Engineer: A phenylalanine on one of the target's helices sits against the nanobody's framework and loops. The target is a putative transcriptional regulator from Neorhizobium.

Target sequence: MATLRINIATASDIIADFEASRNPGKPTYSFATWQDLHAALTPNRVAILAAMKNRGGMTMREVSRLVKRDFRPVHADLAGLLKIGLLDRHEAGVIFPYTDVHIDISDISKAA

Starting nanobody: EVQLVESGGGLVQAGGSLRLSCVASGITLGFRRLAWYRQPPGNERDWVATILNDLIIYADSVKGRFTVSRDNAKNTLYLQMNSLEPEDTATYYCWDNFRQIWGQGTLVTVSS

Predicted starting complex, target first:
């Protein structure tokens, strides 16, 4: 599995990427604005992704035990991550199918 | 099981229209970078359009004739193709950048 890049991307960024190579590119999850990224990637949710990387599917209770937090708030965080598509469902529960995550905020000025 | 399934392809006269569907299972399409590609017979796969949140960008060759939309309730990506030309003949694929997965494709044949 590969490294997931999380970034902020504009229309020109995406056009340049596809016009330059015509290739699909590497796995990326893009937010339209810094505000969207900030709202979605709370410290607790980032800690969940960091704990789940390089693992197979897990139950939500297994995630709770892994991050050593109470189940109800962890369940809420997992539901939020599933809703925006940063996690996927799996036979065993939930999955984050990457070996690593790179959060690239070099384009933070675009959020302004 | 994670997969994308395209449908809606077929034989159509030049000037006609078709609507392609890409139904996802095992993944949530919602906020992901999704794309349509096409592979004309005997040629390389070529980029058609990309959708990211509310941002939609098109290749110059299809701009004004093709429209991408997404129905998150049905977990489905659409490609509306109008004013079809014989040069649009290809196998059309949807692609999810996050999971790096392709659909199996649906064949569109445009006769003169």
């Amino acid at each position: 599995m590969a490294t997931l890049r999380i970034n902020i991307a504009t229309a020109s960024d995406i056009i340049a990427d596809f016009e330059a190579s015509r290739n699909p590119g590497k796995p990326t999850y893009s937010f339209a604005t810094w505000q969207d990224l900030h709202a979605a990637l709370t410290p607790n949710r980032v800690a969940i992704l960091a704990a789940m990387k390089n693992r197979g599917g897990m139950t939500m209770r297994e995630v709770s035990r892994l991050v050593k937090r109470d189940f109800r708030p962890v369940h809420a965080d997992l539901a939020g991550l599933l809703k925006i598509g940063l996690l996927d469902r799996h036979e065993a529960g939930v999955i984050f199918p990457y070996t690593d995550v790179h959060i690239d905020i070099s384009d933070i000025s675009k959020a302004a | 099981e994670v997969q994308l399934v395209e449908s809606g392809g077929g034989l159509v006269q030049a000037g006609g229209s078709l609507r392609l569907s890409c139904v996802a299972s095992g993944i949530t399409l919602g906020f992901r970078r999704l794309a349509w590609y096409r592979q004309p017979p005997g040629n390389e796969r070529d980029w058609v359009a990309t959708i990211l949140n509310d941002l939609i960008i098109y290749a110059d060759s299809v701009k004004g004739r093709f429209t991408v939309s997404r129905d998150n309730a049905k977990n489905t990506l659409y490609l509306q193709m109008n004013s079809l030309e014989p040069e649009d003949t290809a196998t059309y694929y949807c692609w999810d950048n996050f999971r790096q997965i392709w659909g199996q494709g649906t064949l569109v044949t445009v006769s003169s």

How do they meet?

Analyst: All structures and binding effects here are computed, and none of these binders has been made or tested. That residue, target Phe18, touches binder Arg33, Tyr37, Trp47 and Thr50. The binder's CDR2 loop covers target Ala11, Ile14 and Ile15, while CDR1 and CDR3 reach the stretch from target Ile84 to Asp88.

Engineer: What do L52V in CDR2 and N97D and R99P in CDR3 do?

Analyst: They are predicted to weaken binding greatly. Pro99 gives up the salt bridge to target Asp88, Asp97 loses hydrogen bonds to the backbone of target Pro24 and Lys26, and Val52 leaves target Ser30. Proline may also distort the loop, since neighboring binder Phe98 loses contacts.

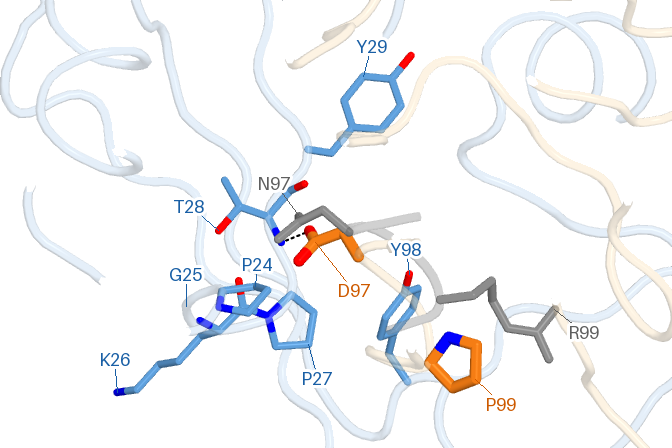
N97D and R99P near target Pro24, Lys26 and Thr28, with old side chains gray, new ones orange and target residues blue. The close-ups each come from a single predicted structure, whose polar contacts are dashed; a bond that most other predictions lack is treated as absent in the text.

Engineer: And R33Y in CDR1, with L52Q?

Analyst: Computed binding goes down. Tyr33 stays against target Phe18 but cannot keep arginine's salt bridge to target Asp17. Gln52 trades nonpolar contact with target Ile14 for a hydrogen bond to the backbone of target Ser30, perhaps a poor exchange.

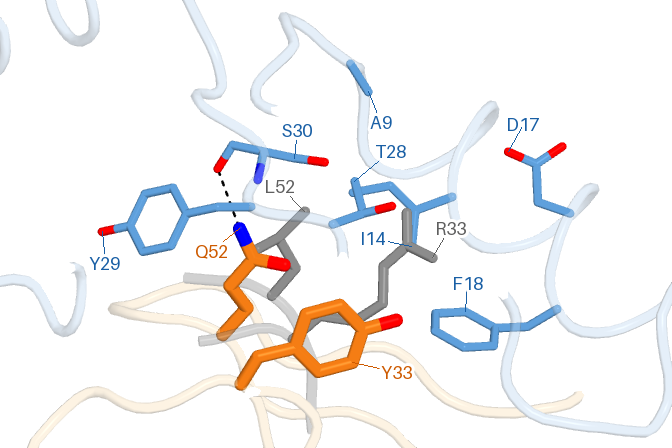
R33Y and L52Q beside target Ile14, Asp17, Phe18 and Ser30.

Engineer: What about R32G and R33E in CDR1, with N53G in CDR2?

Analyst: This round is predicted to strengthen binding and becomes the running best. The arginines' salt bridges to target Asp88 and Asp17 disappear, and the new residues make little or no contact. However, binder Phe31 gains a backbone hydrogen bond with target Ile84, and binder Leu52 reaches target Ala32. The glycines may let the loops settle differently, though no substitution can be credited alone.

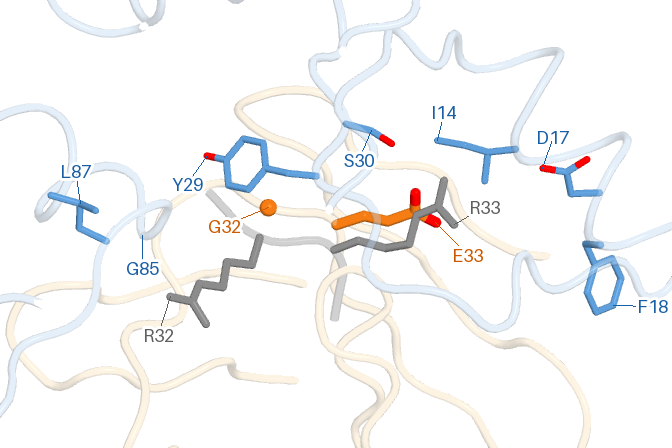
R33E and R32G near target Asp17, Phe18 and Gly85.

Engineer: On that design, what comes of G30R, L52V and F98V?

Analyst: Predicted binding is about unchanged, so they are not kept. Arg30 finds no lasting partner, and Val52 keeps leucine's contacts while adding target Ala9. The smaller Val98 leaves target Leu4 and Thr28 but holds target Tyr29, and its backbone bonds to target Tyr98, which may compensate.

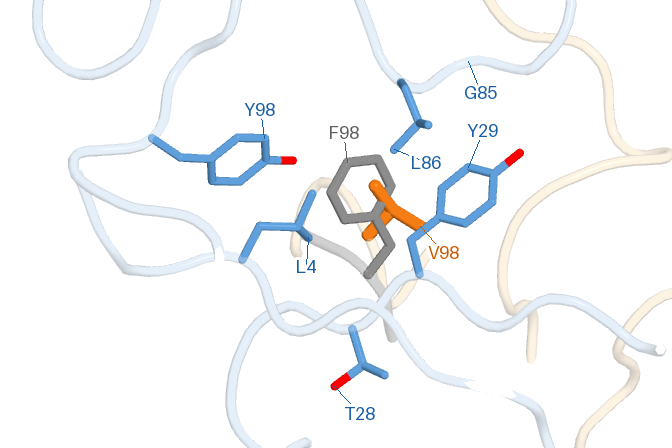
F98V among target Leu4, Thr28, Tyr29 and Tyr98.

Engineer: And G32E with F98M?

Analyst: Computed binding holds about level, and the running best stands. Glu32 rests against target Tyr29. Met98 preserves phenylalanine's contacts and adds target Gly85 and Leu86, suggesting that a flexible nonpolar chain can replace the ring.

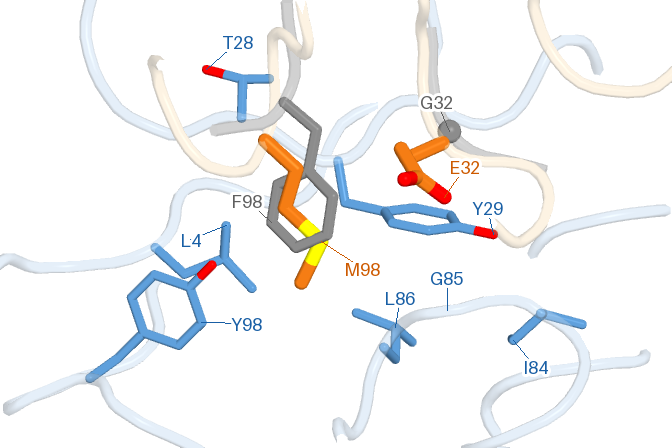
F98M and G32E near target Leu4, Tyr29, Gly85 and Leu86.

Engineer: How do L29V, E33Y and I57V fare?

Analyst: They are predicted to weaken binding. Tyr33 lies against target Ile14, Phe18 and Ser30, and Val57 keeps isoleucine's partners. But Val29 loses a faint touch on target Ile84, and binder Phe31 loses its backbone bond there. Disturbing CDR1 may outweigh the added packing.

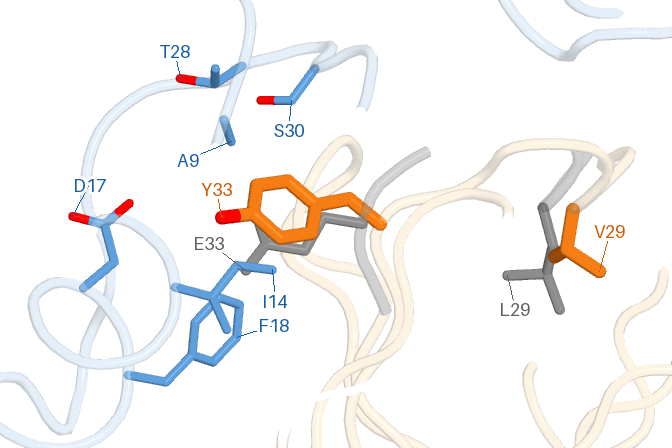
E33Y and L29V, with target Ile14, Phe18 and Ser30.

Engineer: What about G30L, F31M and I57K?

Analyst: Computed binding falls sharply. The binder cannot be placed reliably, so contacts offer no explanation. One possibility is that lysine's charge suits the nonpolar patch of target Ala11, Ile14 and Ile15 poorly.

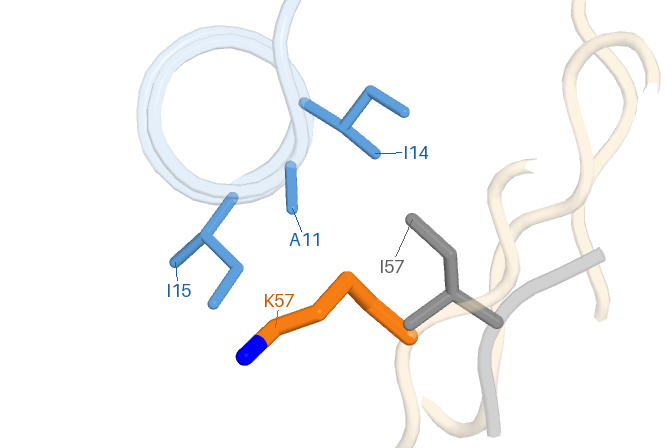
I57K beside target Ala11, Ile14 and Ile15.

Engineer: And L29K, L52F and Q100N?

Analyst: These are predicted to weaken binding greatly, and the modelled arrangement is too uncertain to read. Phenylalanine might crowd the spot where binder Leu52 meets target Ser30, Phe31 and Ala32. Shortening binder Gln100 might also cost its hydrogen bonds to target Asn23 and Gly25.

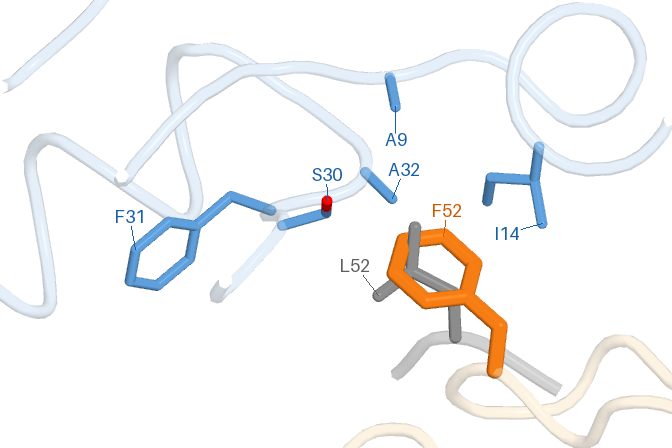
L52F beside target Ser30, Phe31 and Ala32.

Engineer: What happens with I27V, T50S and N97Y, one in each loop?

Analyst: Computed binding goes down. Val27 meets target Asp88, and Ser50 switches from target Ile14 to Phe18. Tyr97 reaches much further than asparagine, contacting target Ile14, Asp17, Phe18 and Pro24. Yet the binder shifts and its Phe31 loses the backbone bond to target Ile84, so fitting the larger ring may carry a cost elsewhere.

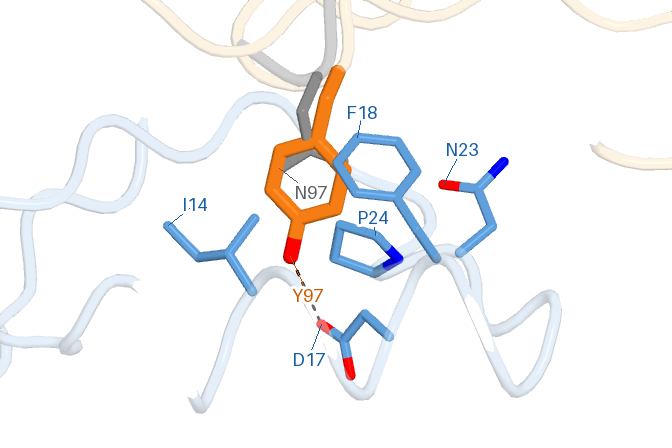
N97Y among target Ile14, Asp17, Phe18 and Pro24.

Engineer: And T28S in CDR1, with I57V?

Analyst: Computed binding goes up, and both carry forward. Ser28 hydrogen-bonds to the backbone of target Leu82, replacing threonine's contacts with target Gly85 and Asp88. Val57 covers the same nonpolar patch, while binder Glu33 and Ala35 gain target Phe18. A closer fit on that helix may outweigh the backbone bonds lost by binder Phe31 and Phe98. I57V also appears in an unfavorable round, so its own effect is unclear.

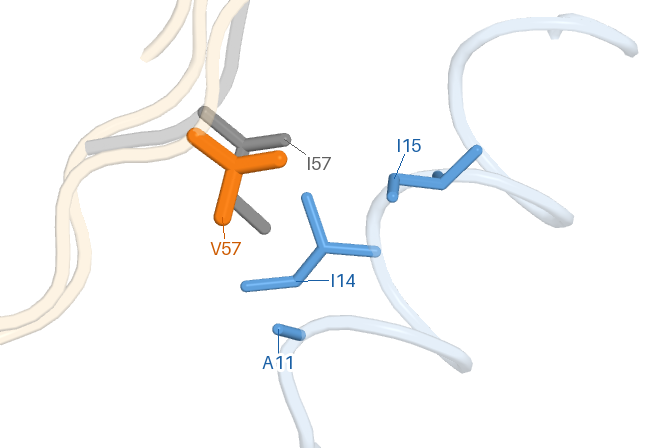
I57V against target Ala11, Ile14 and Ile15.

Engineer: What do L55V, R99N and Q100N do?

Analyst: A large drop in binding is predicted. Val55 keeps target Ala11 but loses target Ile14 and Ala32. Neither asparagine holds a contact, so arginine's bonds to target Gly85 and Asp88 are gone. The shorter side chains probably lack the reach.

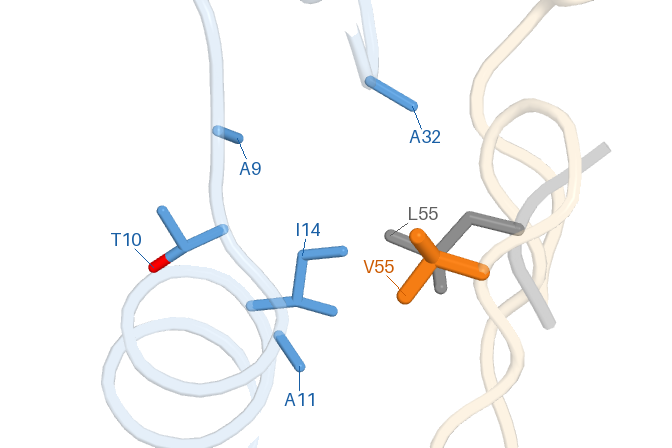
L55V near target Ala11, Ile14 and Ala32.

Engineer: And G30E with R99K?

Analyst: The pair is predicted to strengthen binding and joins the running best. Lys99 keeps the salt bridge to target Asp88 and the hydrogen bond to target Gly85, and now nestles against that glycine. Glu30 has no stable partner, but binder Ser28 moves to a backbone bond with target Lys83, and binder Phe31 meets the target's own Phe31. Some of the benefit may therefore be indirect.

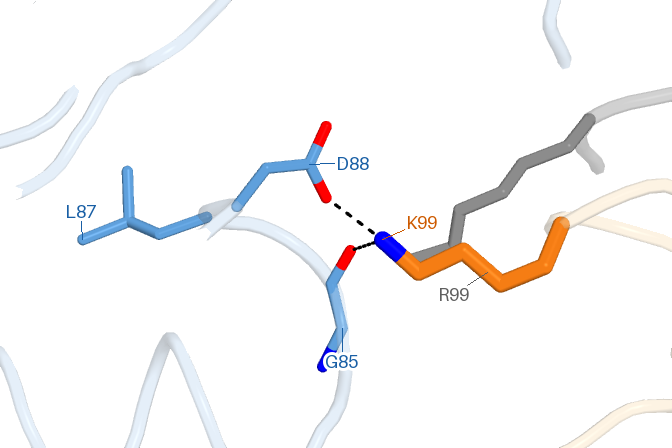
R99K beside target Gly85, Leu87 and Asp88.

Engineer: How about F31Y, L52V and F98Y?

Analyst: Computed binding goes down steeply. Tyr31 keeps target Ile84 but loses target Phe31, Asp36 and Ala40, and binder Ser28 lets go of target Lys83. Val52 adds target Ala9, while Tyr98 hydrogen-bonds to the backbone of target Gly85 and Leu86. Accommodating that hydroxyl might displace CDR1, though the substitutions are not separated.

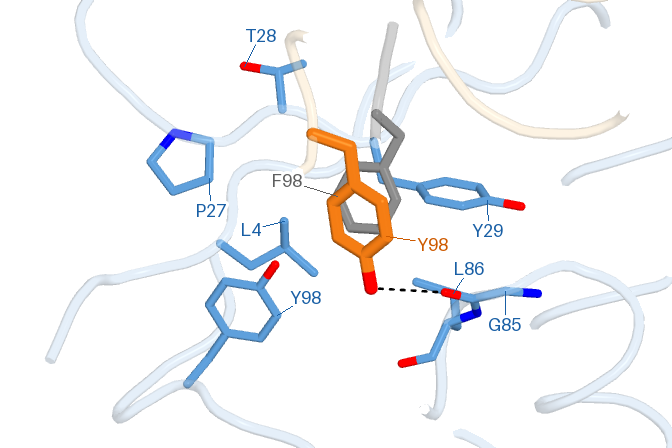
F98Y among target Tyr29, Gly85, Leu86 and Tyr98.

Engineer: And S28G with F31Y?

Analyst: Predicted binding stays about the same, and neither is kept. Gly28 retains the backbone bond with target Lys83, which needs no side chain. Tyr31 keeps all of phenylalanine's partners, so F31Y alone probably does not explain the previous round.

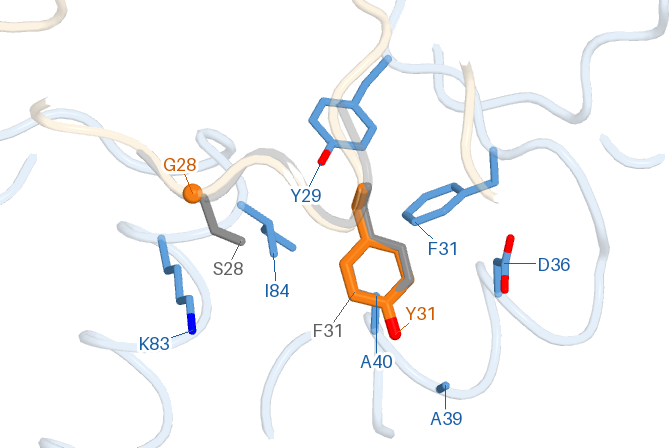
F31Y and S28G near target Phe31, Asp36, Lys83 and Ile84.

Engineer: What comes of F31E and K99H?

Analyst: Together they are predicted to weaken binding. Glu31 replaces aromatic packing with a negative charge near target Asp36, which likely repels it. His99, shorter than lysine and mostly neutral, only grazes target Gly85 and Asp88. A new salt bridge from binder Glu30 to target Lys83 apparently cannot compensate.

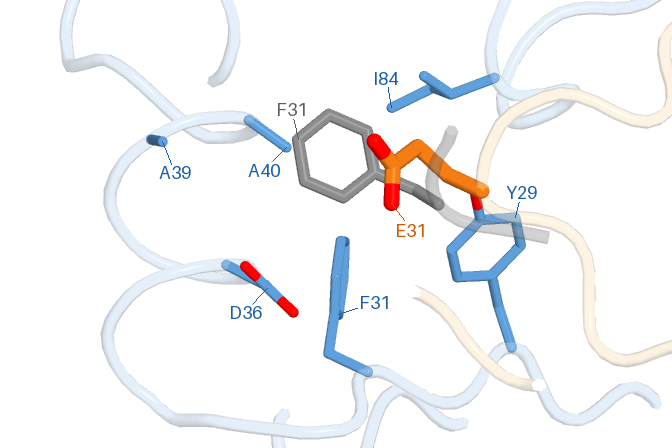
F31E near target Phe31, Asp36, Ala40 and Ile84.

Engineer: And S28E, E33Q and A35Q, all in CDR1?

Analyst: Computed binding drops greatly. Glu28 touches target Lys83 without the backbone bond, and Gln33 moves from target Phe18 to Ser30. Gln35 still meets target Phe18, but its bulk may be why the binder shifts, taking its Phe31 away from target Phe31, Asp36 and Ala40.

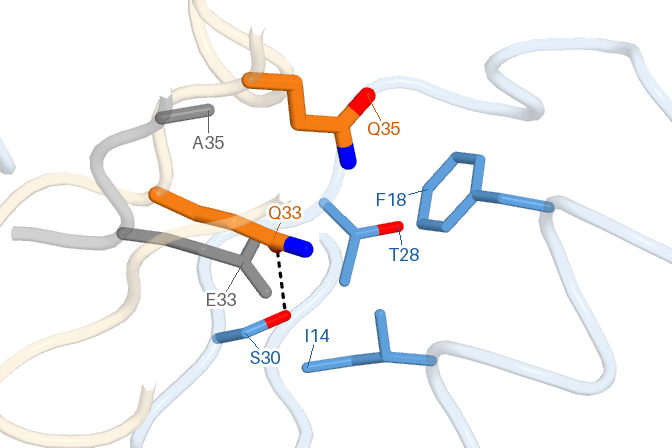
E33Q and A35Q beside target Ile14, Phe18 and Ser30.

Engineer: Which design is best overall?

Analyst: The one carrying T28S, G30E, R32G, R33E, N53G, I57V and R99K. It is predicted to bind far more strongly than the start, with a confidently modelled interface.

Final sequence: EVQLVESGGGLVQAGGSLRLSCVASGISLEFGELAWYRQPPGNERDWVATILGDLIVYADSVKGRFTVSRDNAKNTLYLQMNSLEPEDTATYYCWDNFKQIWGQGTLVTVSS

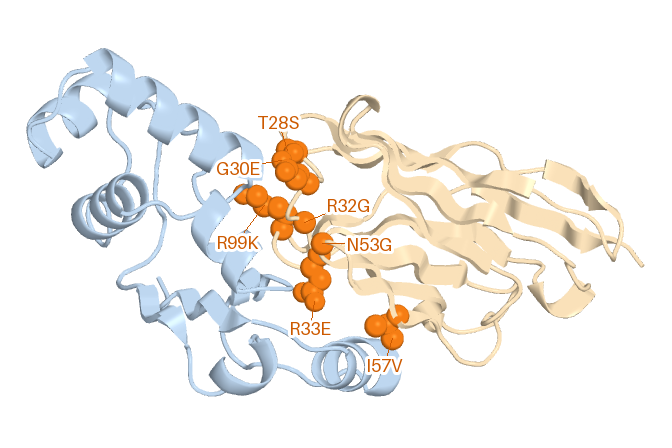
The final complex, with the target pale blue, the binder pale orange and side chains that differ from the start as orange spheres.

Engineer: What does this target want from a binder?

Analyst: The predictions favor a largely nonpolar cover for the helix bearing target Ala11, Ile14, Ile15 and Phe18, supplied by binder Tyr37, Trp47, Thr50, Leu55, Val57 and a small Ala35. They also favor a long, positive side chain at binder position 99, facing target Asp88.

In CDR1, the preference is for an aromatic residue at position 31, against target Phe31 and Ile84, and a small one at 28 whose backbone can pair with target Lys83. Binder positions 52 and 98 appear to suit nonpolar side chains, with some latitude in size.

Because the substitutions come in groups, the cautions are inferences. The predictions argue against removing the binder's charge at 99, placing an acid at 31 or a lysine at 57, shortening Leu55, and adding bulk at 35, 52 or 97.